The target is a plasmid-related antirestriction protein from Gammaproteobacteria.

Target sequence: MVIFTTMGQFCDDYLGGYWEYCTLSNGGAFIYPDLPQETLTLFNPHNGNEANVSCEAAGIAVCLMMYSLWSFQTESDILVDRFYQLHDYAAQHPERSAIFHLID

Starting antibody Fv, numbered sequentially along each chain: VH: QVQLVQSGAEVKKPGASVKVSCKASGYTFRYRAIHWVRQAPGQGLEWMGYIDPYNGETKYHQNFKDRVTMTRDTSISTAYMELSRLRSDDTAVYYCARERPHYGHPSLFDYWGQGTTVTVSS VL: DIVMSQSPSSLSASVGDRVTITCKSSQSLLDSYYGVNFLAWYQQKPGKSPKLLIYWASTRASGVPDRFSGSGSGTDFTLTISSLQPEDFATYYCQQYSSGWTFGQGTKLEIK

Predicted structure:
């Protein structure tokens, strides 16, 4: 629920849909939207940054921001770990420059 | 159970240096910034700076940037604060404190070390 | 730096009293996107390190008793203890974390 609302805040073209679930070898996980668009335009209202990214990279960026917010709100060290597990994966992603620009 | 355990009390002469350690346990050390805050006798809390153990980056308050060095050793989950050219008004309790991260935002301190008393006297 | 001013500097009160401590910042601490204020309150008992009580101006940290509450927005903030207990003898600090980290000068609460 919260991730769909968050995606809608960052992407004006997002109208809902199915999401793919991904697990990482380092113990992390993320989800991304299964949409027909080759790229999505995301805008982060917190920092004013914009990027064109694949659906997968959009999911990574949104999940990074949500893990960080959830860990803060729930006081969860486990969710801090999940943030950094995904962060480490994102650092090796082909779209890493766009992902880190969005969450900067 | 999260703990920050600091090194013991120090007595120094003016002009010397002191290095305080802060050993973390109960969480993933490299994922939380460590801040240093001091408190002179009978005074309030004064922020000195932080180190991000993830990448080793530091930020120091302007009042200390010429004299303070913050480092870490991730292999033993320990942060260090070294203050040089000590003066008598550096007499204080020095605390390490763990930041509750909120990526992209400065944040507050959820766990504190027990404090290290540094006394600077001639 | 954002300047934080606390009032009063000290006060004496009896067990069961309602006490109020105020904190003013030189700049707004309101984050317009989340609608929260980057303001924390800490309790420091004699000889001990500070302990987080309140964050976002009004949210109690885990394990903090219900008698502690925070309020305010922008530049004016209040910590209230609704029914003072003997273990509440301490110094209380507000702290901004909107731009850097600065603390108020503290309010010493003495229990009669």
């Amino acid at each position: 629920m919260v991730i769909f609302t968050t995606m809608g805040q960052f992407c004006d073209d997002y109208l809902g849909g199915y999401w793919e679930y991904c697990t990482l070898s380092n113990g992390g996980a993320f989800i991304y939207p299964d949409l027909p668009q080759e790229t999505l335009t995301l805008f982060n209202p917190h920092n004013g940054n914009e990027a064109n990214v694949s659906c997968e990279a959009a999911g990574i960026a949104v999940c990074l921001m949500m893990y960080s917010l959830w860990s803060f709100q729930t006081e969860s060290d486990i969710l801090v770990d999940r943030f950094y597990q995904l962060h480490d994966y994102a650092a090796q992603h082909p779209e890493r420059s766009a992902i880190f620009h969005l969450i900067d | 159970q999260v703990q920050l355990v600091q090194s013991g009390a120090e007595v120094k002469k003016p002009g010397a240096s002191v290095k305080v350690s802060c050993k973390a346990s109960g969480y993933t050390f490299r994922y939380r910034a460590i801040h240093w805050v001091r408190q002179a006798p009978g005074q309030g809390l004064e922020w000195m700076g932080y180190i991000d153990p993830y990448n080793g980056e530091t930020k120091y308050h302007q009042n200390f940037k010429d004299r303070v060095t913050m480092t870490r050793d991730t292999s033993i989950s320990t942060a260090y604060m070294e203050l040089s050219r000590l003066r008598s008004d550096d007499t204080a309790v020095y605390y390490c404190a763990r930041e509750r991260p909120h990526y992209g935002h400065p944040s507050l301190f959820d766990y504190w070390g027990q404090g290290t008393t540094v006394t600077v006297s001639s | 730096d954002i300047v934080m001013s606390q009032s009063p500097s000290s006060l004496s009160a009896s067990v069961g009293d309602r006490v109020t401590i105020t904190c003013k910042s030189s700049q707004s601490l309101l984050d317009s996107y989340y609608g929260v204020n980057f303001l924390a309150w800490y309790q420091q008992k004699p000889g001990k390190s500070p302990k987080l009580l309140i964050y976002w101006a009004s949210t109690r940290a885990s394990g903090v008793p219900d008698r502690f509450s925070g309020s305010g927005s922008g530049t004016d903030f209040t910590l209230t203890i609704s029914s003072l207990q003997p273990e509440d003898f301490a110094t209380y600090y507000c702290q901004q974390y909107s731009s850097g980290w600065t603390f108020g000068q503290g309010t010493k609460l003495e229990i009669k």

Nothing here is measured; every structure and every outcome is a computed prediction.

G to Y at VH position 26, together with Y to W at VH position 27, is predicted to be neutral for binding. Both CDR-H1 positions only graze the target's D77, before and after the change. The larger rings find nothing more to hold, and the starting design remains the current lead.

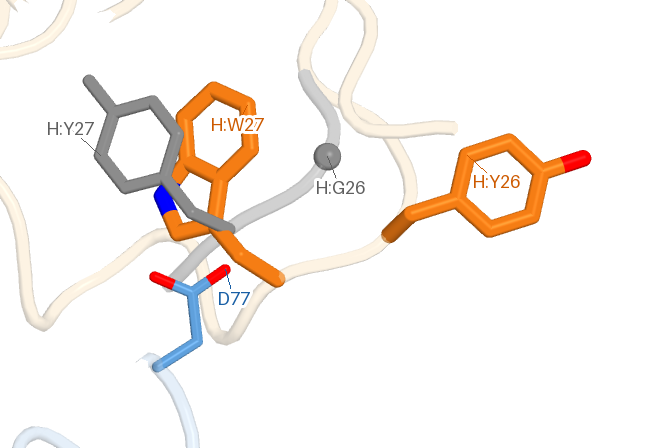
G to Y at VH position 26 and Y to W at VH position 27 near target D77, with old side chains in gray, new ones in orange and target residues in blue. Only one of the repeated predictions is pictured each time, with dashes for its possible hydrogen bonds; only those that persist from model to model count as bonds in the text.

The bottom line on G to K at VH position 104 is improved predicted binding. The glycine, in CDR-H3, has no lasting contact with the target, whereas the lysine lies against the target's D104 and forms a salt bridge with it. Pairing with this acid probably explains the gain, which comes despite a lost hydrogen bond between VL S62 and target E75. This mutant becomes the current lead.

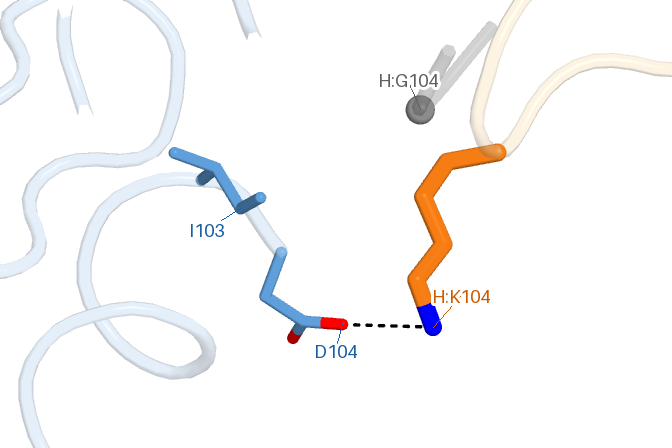
G to K at VH position 104, with target I103 and D104.

T to H at VH position 28, applied to the current lead, yields a looser predicted binder. The threonine in CDR-H1 hydrogen-bonds to target D81, and the histidine does the same while also pressing against that residue. Elsewhere, VL Y55 gains a hydrogen bond to target E75. These contacts do not explain the decline, a reminder that added interactions need not make a better design. The threonine stays.

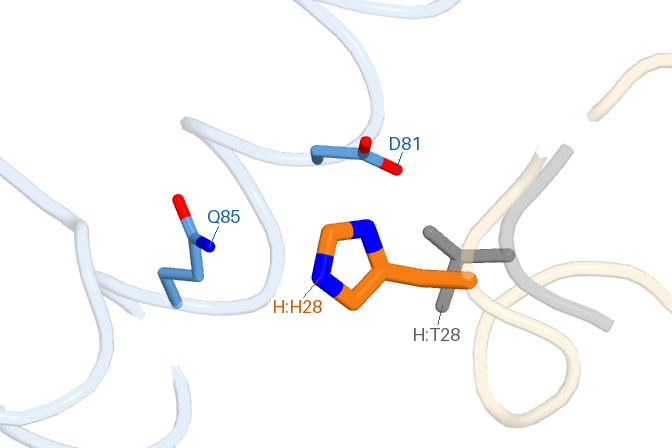
T to H at VH position 28, with target D81 and Q85.

Y to R at VH position 31 is predicted to be strongly unfavorable for binding. The tyrosine in CDR-H1 rests against target D81 and Y84. Arginine still reaches Y84, touches target V80 and forms a salt bridge with D81, but the surrounding network changes. VH T28 loses its hydrogen bond to D81, VH R98 loses its salt bridge to target D77, and VH D110 comes close to the like charge of target E75. The new ion pair seems a poor trade for the fit of the ring and these neighboring interactions, and the mutation is dropped.

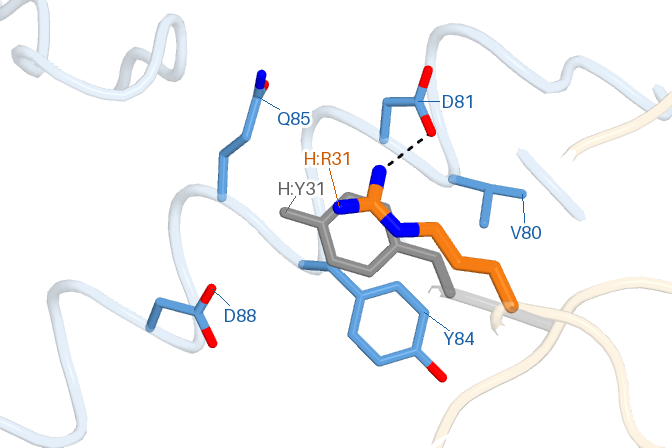
Y to R at VH position 31, with target V80, D81, Y84, Q85 and D88.

For Y to V at VL position 34, the bottom line is that predicted binding is essentially unaffected. The tyrosine in CDR-L1 leans on target L69, while the shorter valine makes no persistent contact. That hydrophobic touch apparently contributes little, and the current lead is unchanged.

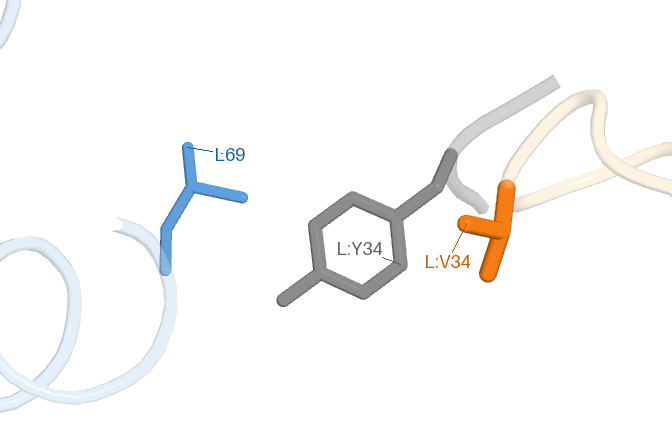
Y to V at VL position 34, with target L69.

Y to K at VH position 27 yields a much looser binder in the prediction. The tyrosine only brushes target D77, and the lysine fails to engage it despite the opposite charge. Nearby, VH T28 and Y31 both lose their hold on target D81. Since tryptophan is tolerated here in the earlier double mutant, a reasonable inference is that an aromatic ring braces CDR-H1 and positions its neighbors. The tyrosine is kept.

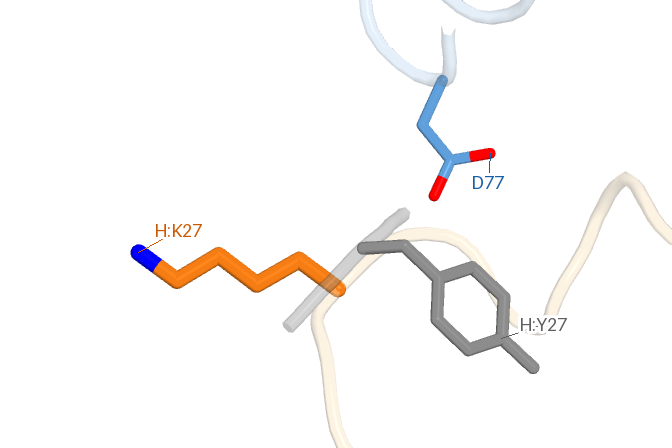
Y to K at VH position 27, with target D77.

E to L at VH position 99 is predicted to be favorable for binding. Neither side chain at this CDR-H3 position makes a stable contact with the target, and the contact that is gained lies elsewhere, between VL Y34 and target H46. The contacts therefore explain little. Removing a negative charge near an acidic surface may help, or leucine may support the loop better. This mutant, which also carries VH K104, becomes the current lead.

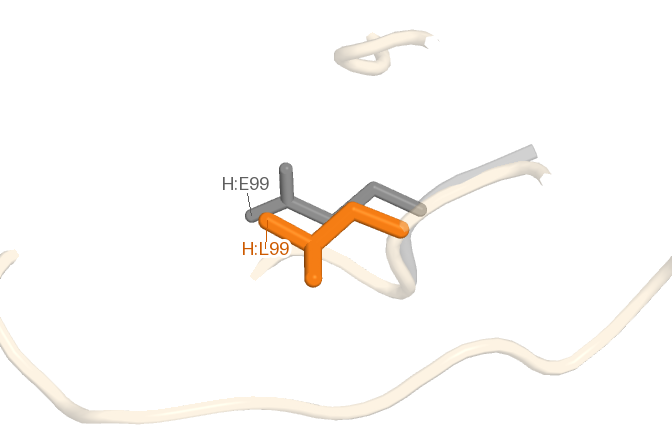
E to L at VH position 99, with no target residue near enough to be drawn.

The bottom line on R to H at VL position 60 is little change in predicted binding. Both residues sit in CDR-L2 at the fringe of target E75. The arginine has no salt bridge to lose, which may be why its charge seems dispensable. The mutation is not carried forward.

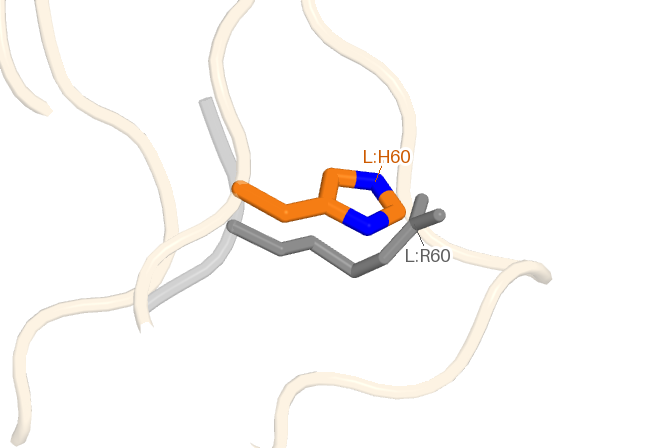
R to H at VL position 60, with no target residue close enough to appear.

Applied to the current lead, Y to M at VH position 31 yields a binder expected to be looser. Methionine preserves the tyrosine's contact with target Y84 but gives up the one with D81, and VH Y54 loses its hydrogen bond to target D88. A flexible hydrophobic chain appears to replace only part of what the broad, flat ring provides, so the tyrosine stays.

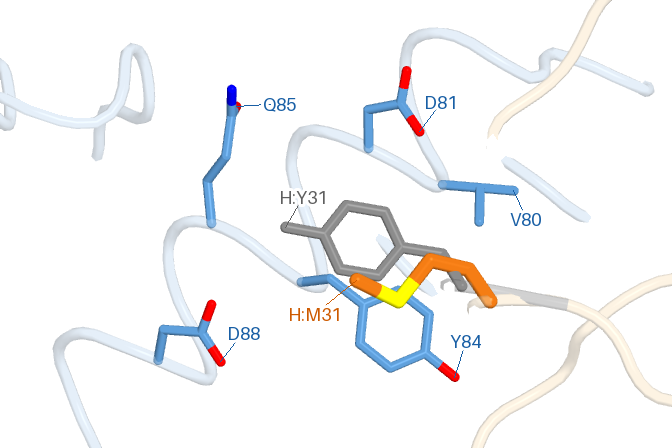
Y to M at VH position 31, with target V80, D81, Y84, Q85 and D88.

Y to N at VH position 31, combined with H to F at VH position 105, is computed to be unfavorable for binding. Asparagine hydrogen-bonds to target D81 and still touches Y84, while phenylalanine in CDR-H3 loses the histidine's contact with target H46. VH R32 also gives up a salt bridge to D81, along with its packing against target D77 and its hydrogen bond to that residue's backbone. Losing the ring at position 31 fits the earlier results, but the cost cannot be divided between the two mutations. Neither is kept.

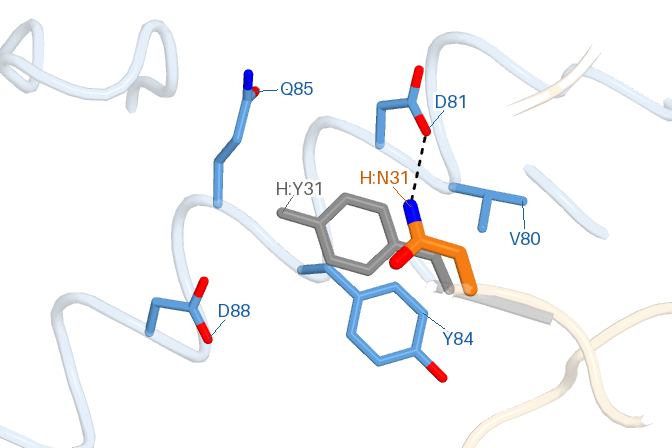
Y to N at VH position 31, with target V80, D81, Y84, Q85 and D88.

For R to K at VH position 98, the bottom line is poorer predicted binding. The arginine at the base of CDR-H3 forms a salt bridge with target D77, whereas lysine makes no sustained contact. The charge is the same, so the difference probably lies in arginine's longer reach and its flat guanidinium group, which pairs well with a carboxylate. The current lead keeps arginine.

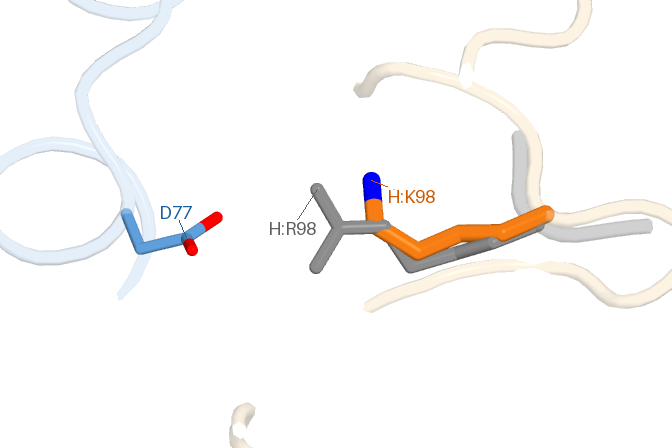
R to K at VH position 98, with target D77.

R to H at VH position 98 yields a far looser predicted binder. This mutant cannot be placed on the target with any certainty, so it has no new contacts to interpret. Histidine is shorter than lysine and mostly uncharged at neutral pH, and presumably cannot replace arginine's bridge to target D77. It is set aside.

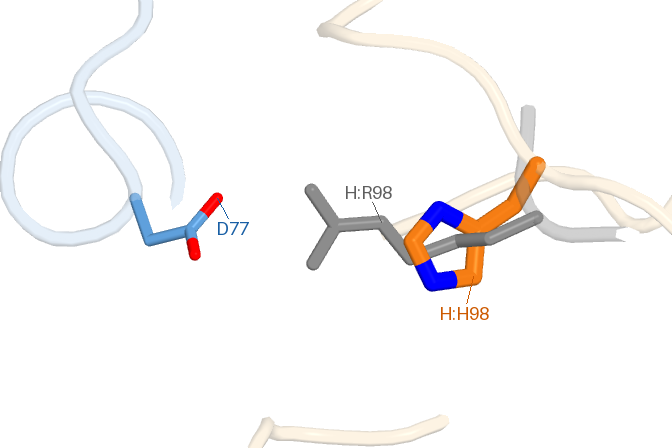
R to H at VH position 98, with target D77.

P to F at VH position 101, together with S to N at VL position 99, is predicted to be favorable for binding. The proline in CDR-H3 touches target V80, while phenylalanine nestles among target S68, V80, F83 and Y84, a largely hydrophobic patch well suited to a ring. VL position 99, in CDR-L3, has no regular contact with the target in either form. VH Y27 now settles against target D77, and VH R32 sheds the same interactions as in the mutant at VH positions 31 and 105, which suggests they are not essential. The phenylalanine is the likelier source of the gain, although this pair alone cannot show it. Both mutations enter the current lead.

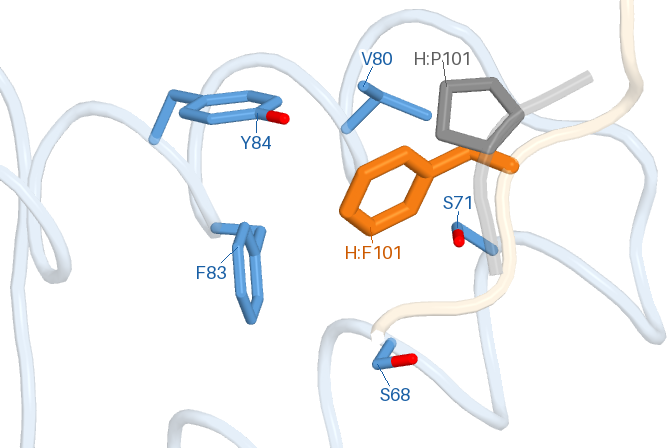
P to F at VH position 101, with target S68, S71, V80, F83 and Y84.

The bottom line on F to G at VH position 101 is poorer binding in the model. Glycine leaves the patch that the ring covered and only skims target V80, and the antibody shifts on the target. VH Y31 picks up contacts with target Q85 and D88, but VH Y27 comes away from target D77, and hydrogen bonds are lost from VH T28 to target D81 and from VH R100 to the backbone of target F72. Because VL N99 is still present, this supports a role for the ring, though glycine may also make the loop floppier. Phenylalanine stays.

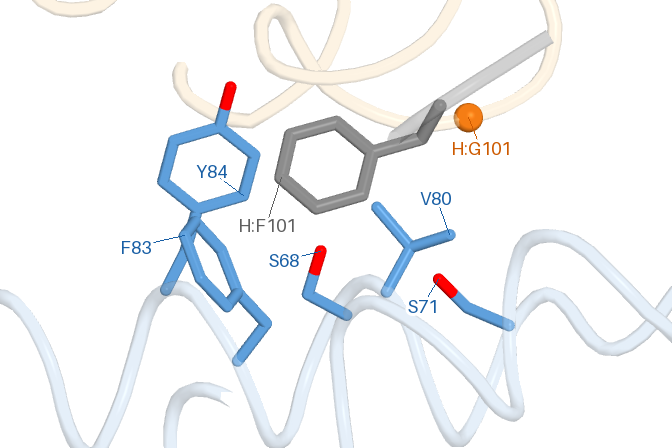
F to G at VH position 101, with target S68, S71, V80, F83 and Y84.

Y to A at VH position 103 and Y to K at VL position 33, applied together, yield a much looser predicted binder. In CDR-H3, alanine retains the backbone hydrogen bond to target S68 and the contact with F83, but no longer reaches target I103. In CDR-L1, lysine stays against target H46 and adds a backbone hydrogen bond to it, but loses target P45. VH Y54 also lifts off target Y84 and H87, and VH H102 off target L69. A broad loss of packing is a plausible cause, though neither mutation can be blamed alone. Both are discarded.

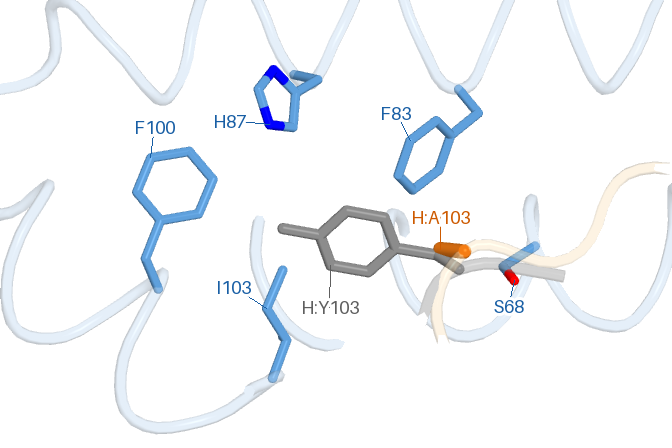
Y to A at VH position 103, with target S68, F83, H87, F100 and I103.

The best design overall carries E to L at position 99, P to F at position 101 and G to K at position 104 in VH, plus S to N at position 99 in VL. It is predicted to bind far better than the starting design, and its interface is modelled with confidence.

Final design: VH: QVQLVQSGAEVKKPGASVKVSCKASGYTFRYRAIHWVRQAPGQGLEWMGYIDPYNGETKYHQNFKDRVTMTRDTSISTAYMELSRLRSDDTAVYYCARLRFHYKHPSLFDYWGQGTTVTVSS VL: DIVMSQSPSSLSASVGDRVTITCKSSQSLLDSYYGVNFLAWYQQKPGKSPKLLIYWASTRASGVPDRFSGSGSGTDFTLTISSLQPEDFATYYCQQYSNGWTFGQGTKLEIK

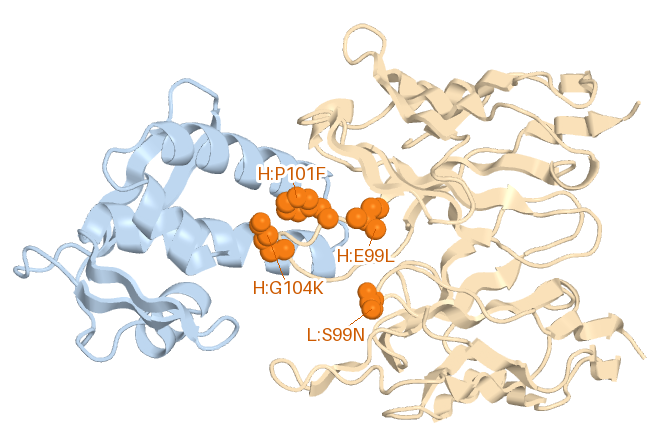
The whole final complex, with the target in pale blue, the binder in pale orange and the side chains that differ from the start as orange spheres.

Against this target, the predictions favor well-placed positive charges around an aromatic center, supplied largely by CDR-H3. VH R32 and R98 pair with target D77, VH R100 with target E75, and VH K104 with target D104. At VH position 98, arginine is preferred over both lysine and histidine, and at VH position 99 leucine does better than glutamate. A large ring at VH position 101 suits the target patch around V80, F83 and Y84, with VH Y103 alongside on target F83 and I103. Target F72 is surrounded by VH R100, H102 and L108 and by VL Y55 and W56, although no mutant tests these positions. In CDR-H1, the predictions favor an aromatic residue at VH position 27, threonine at 28 and tyrosine at 31, while VL positions 34 and 60 tolerate the substitutions tried.

The changes to avoid are stripping the rings from CDR-H1 or the center of CDR-H3, shortening VH R98, and adding positive charge merely because a target acid is near. A new charge is predicted to help at VH position 104, where it replaces a glycine and finds a partner, and to do considerable harm at VH positions 27 and 31, where it replaces a tyrosine.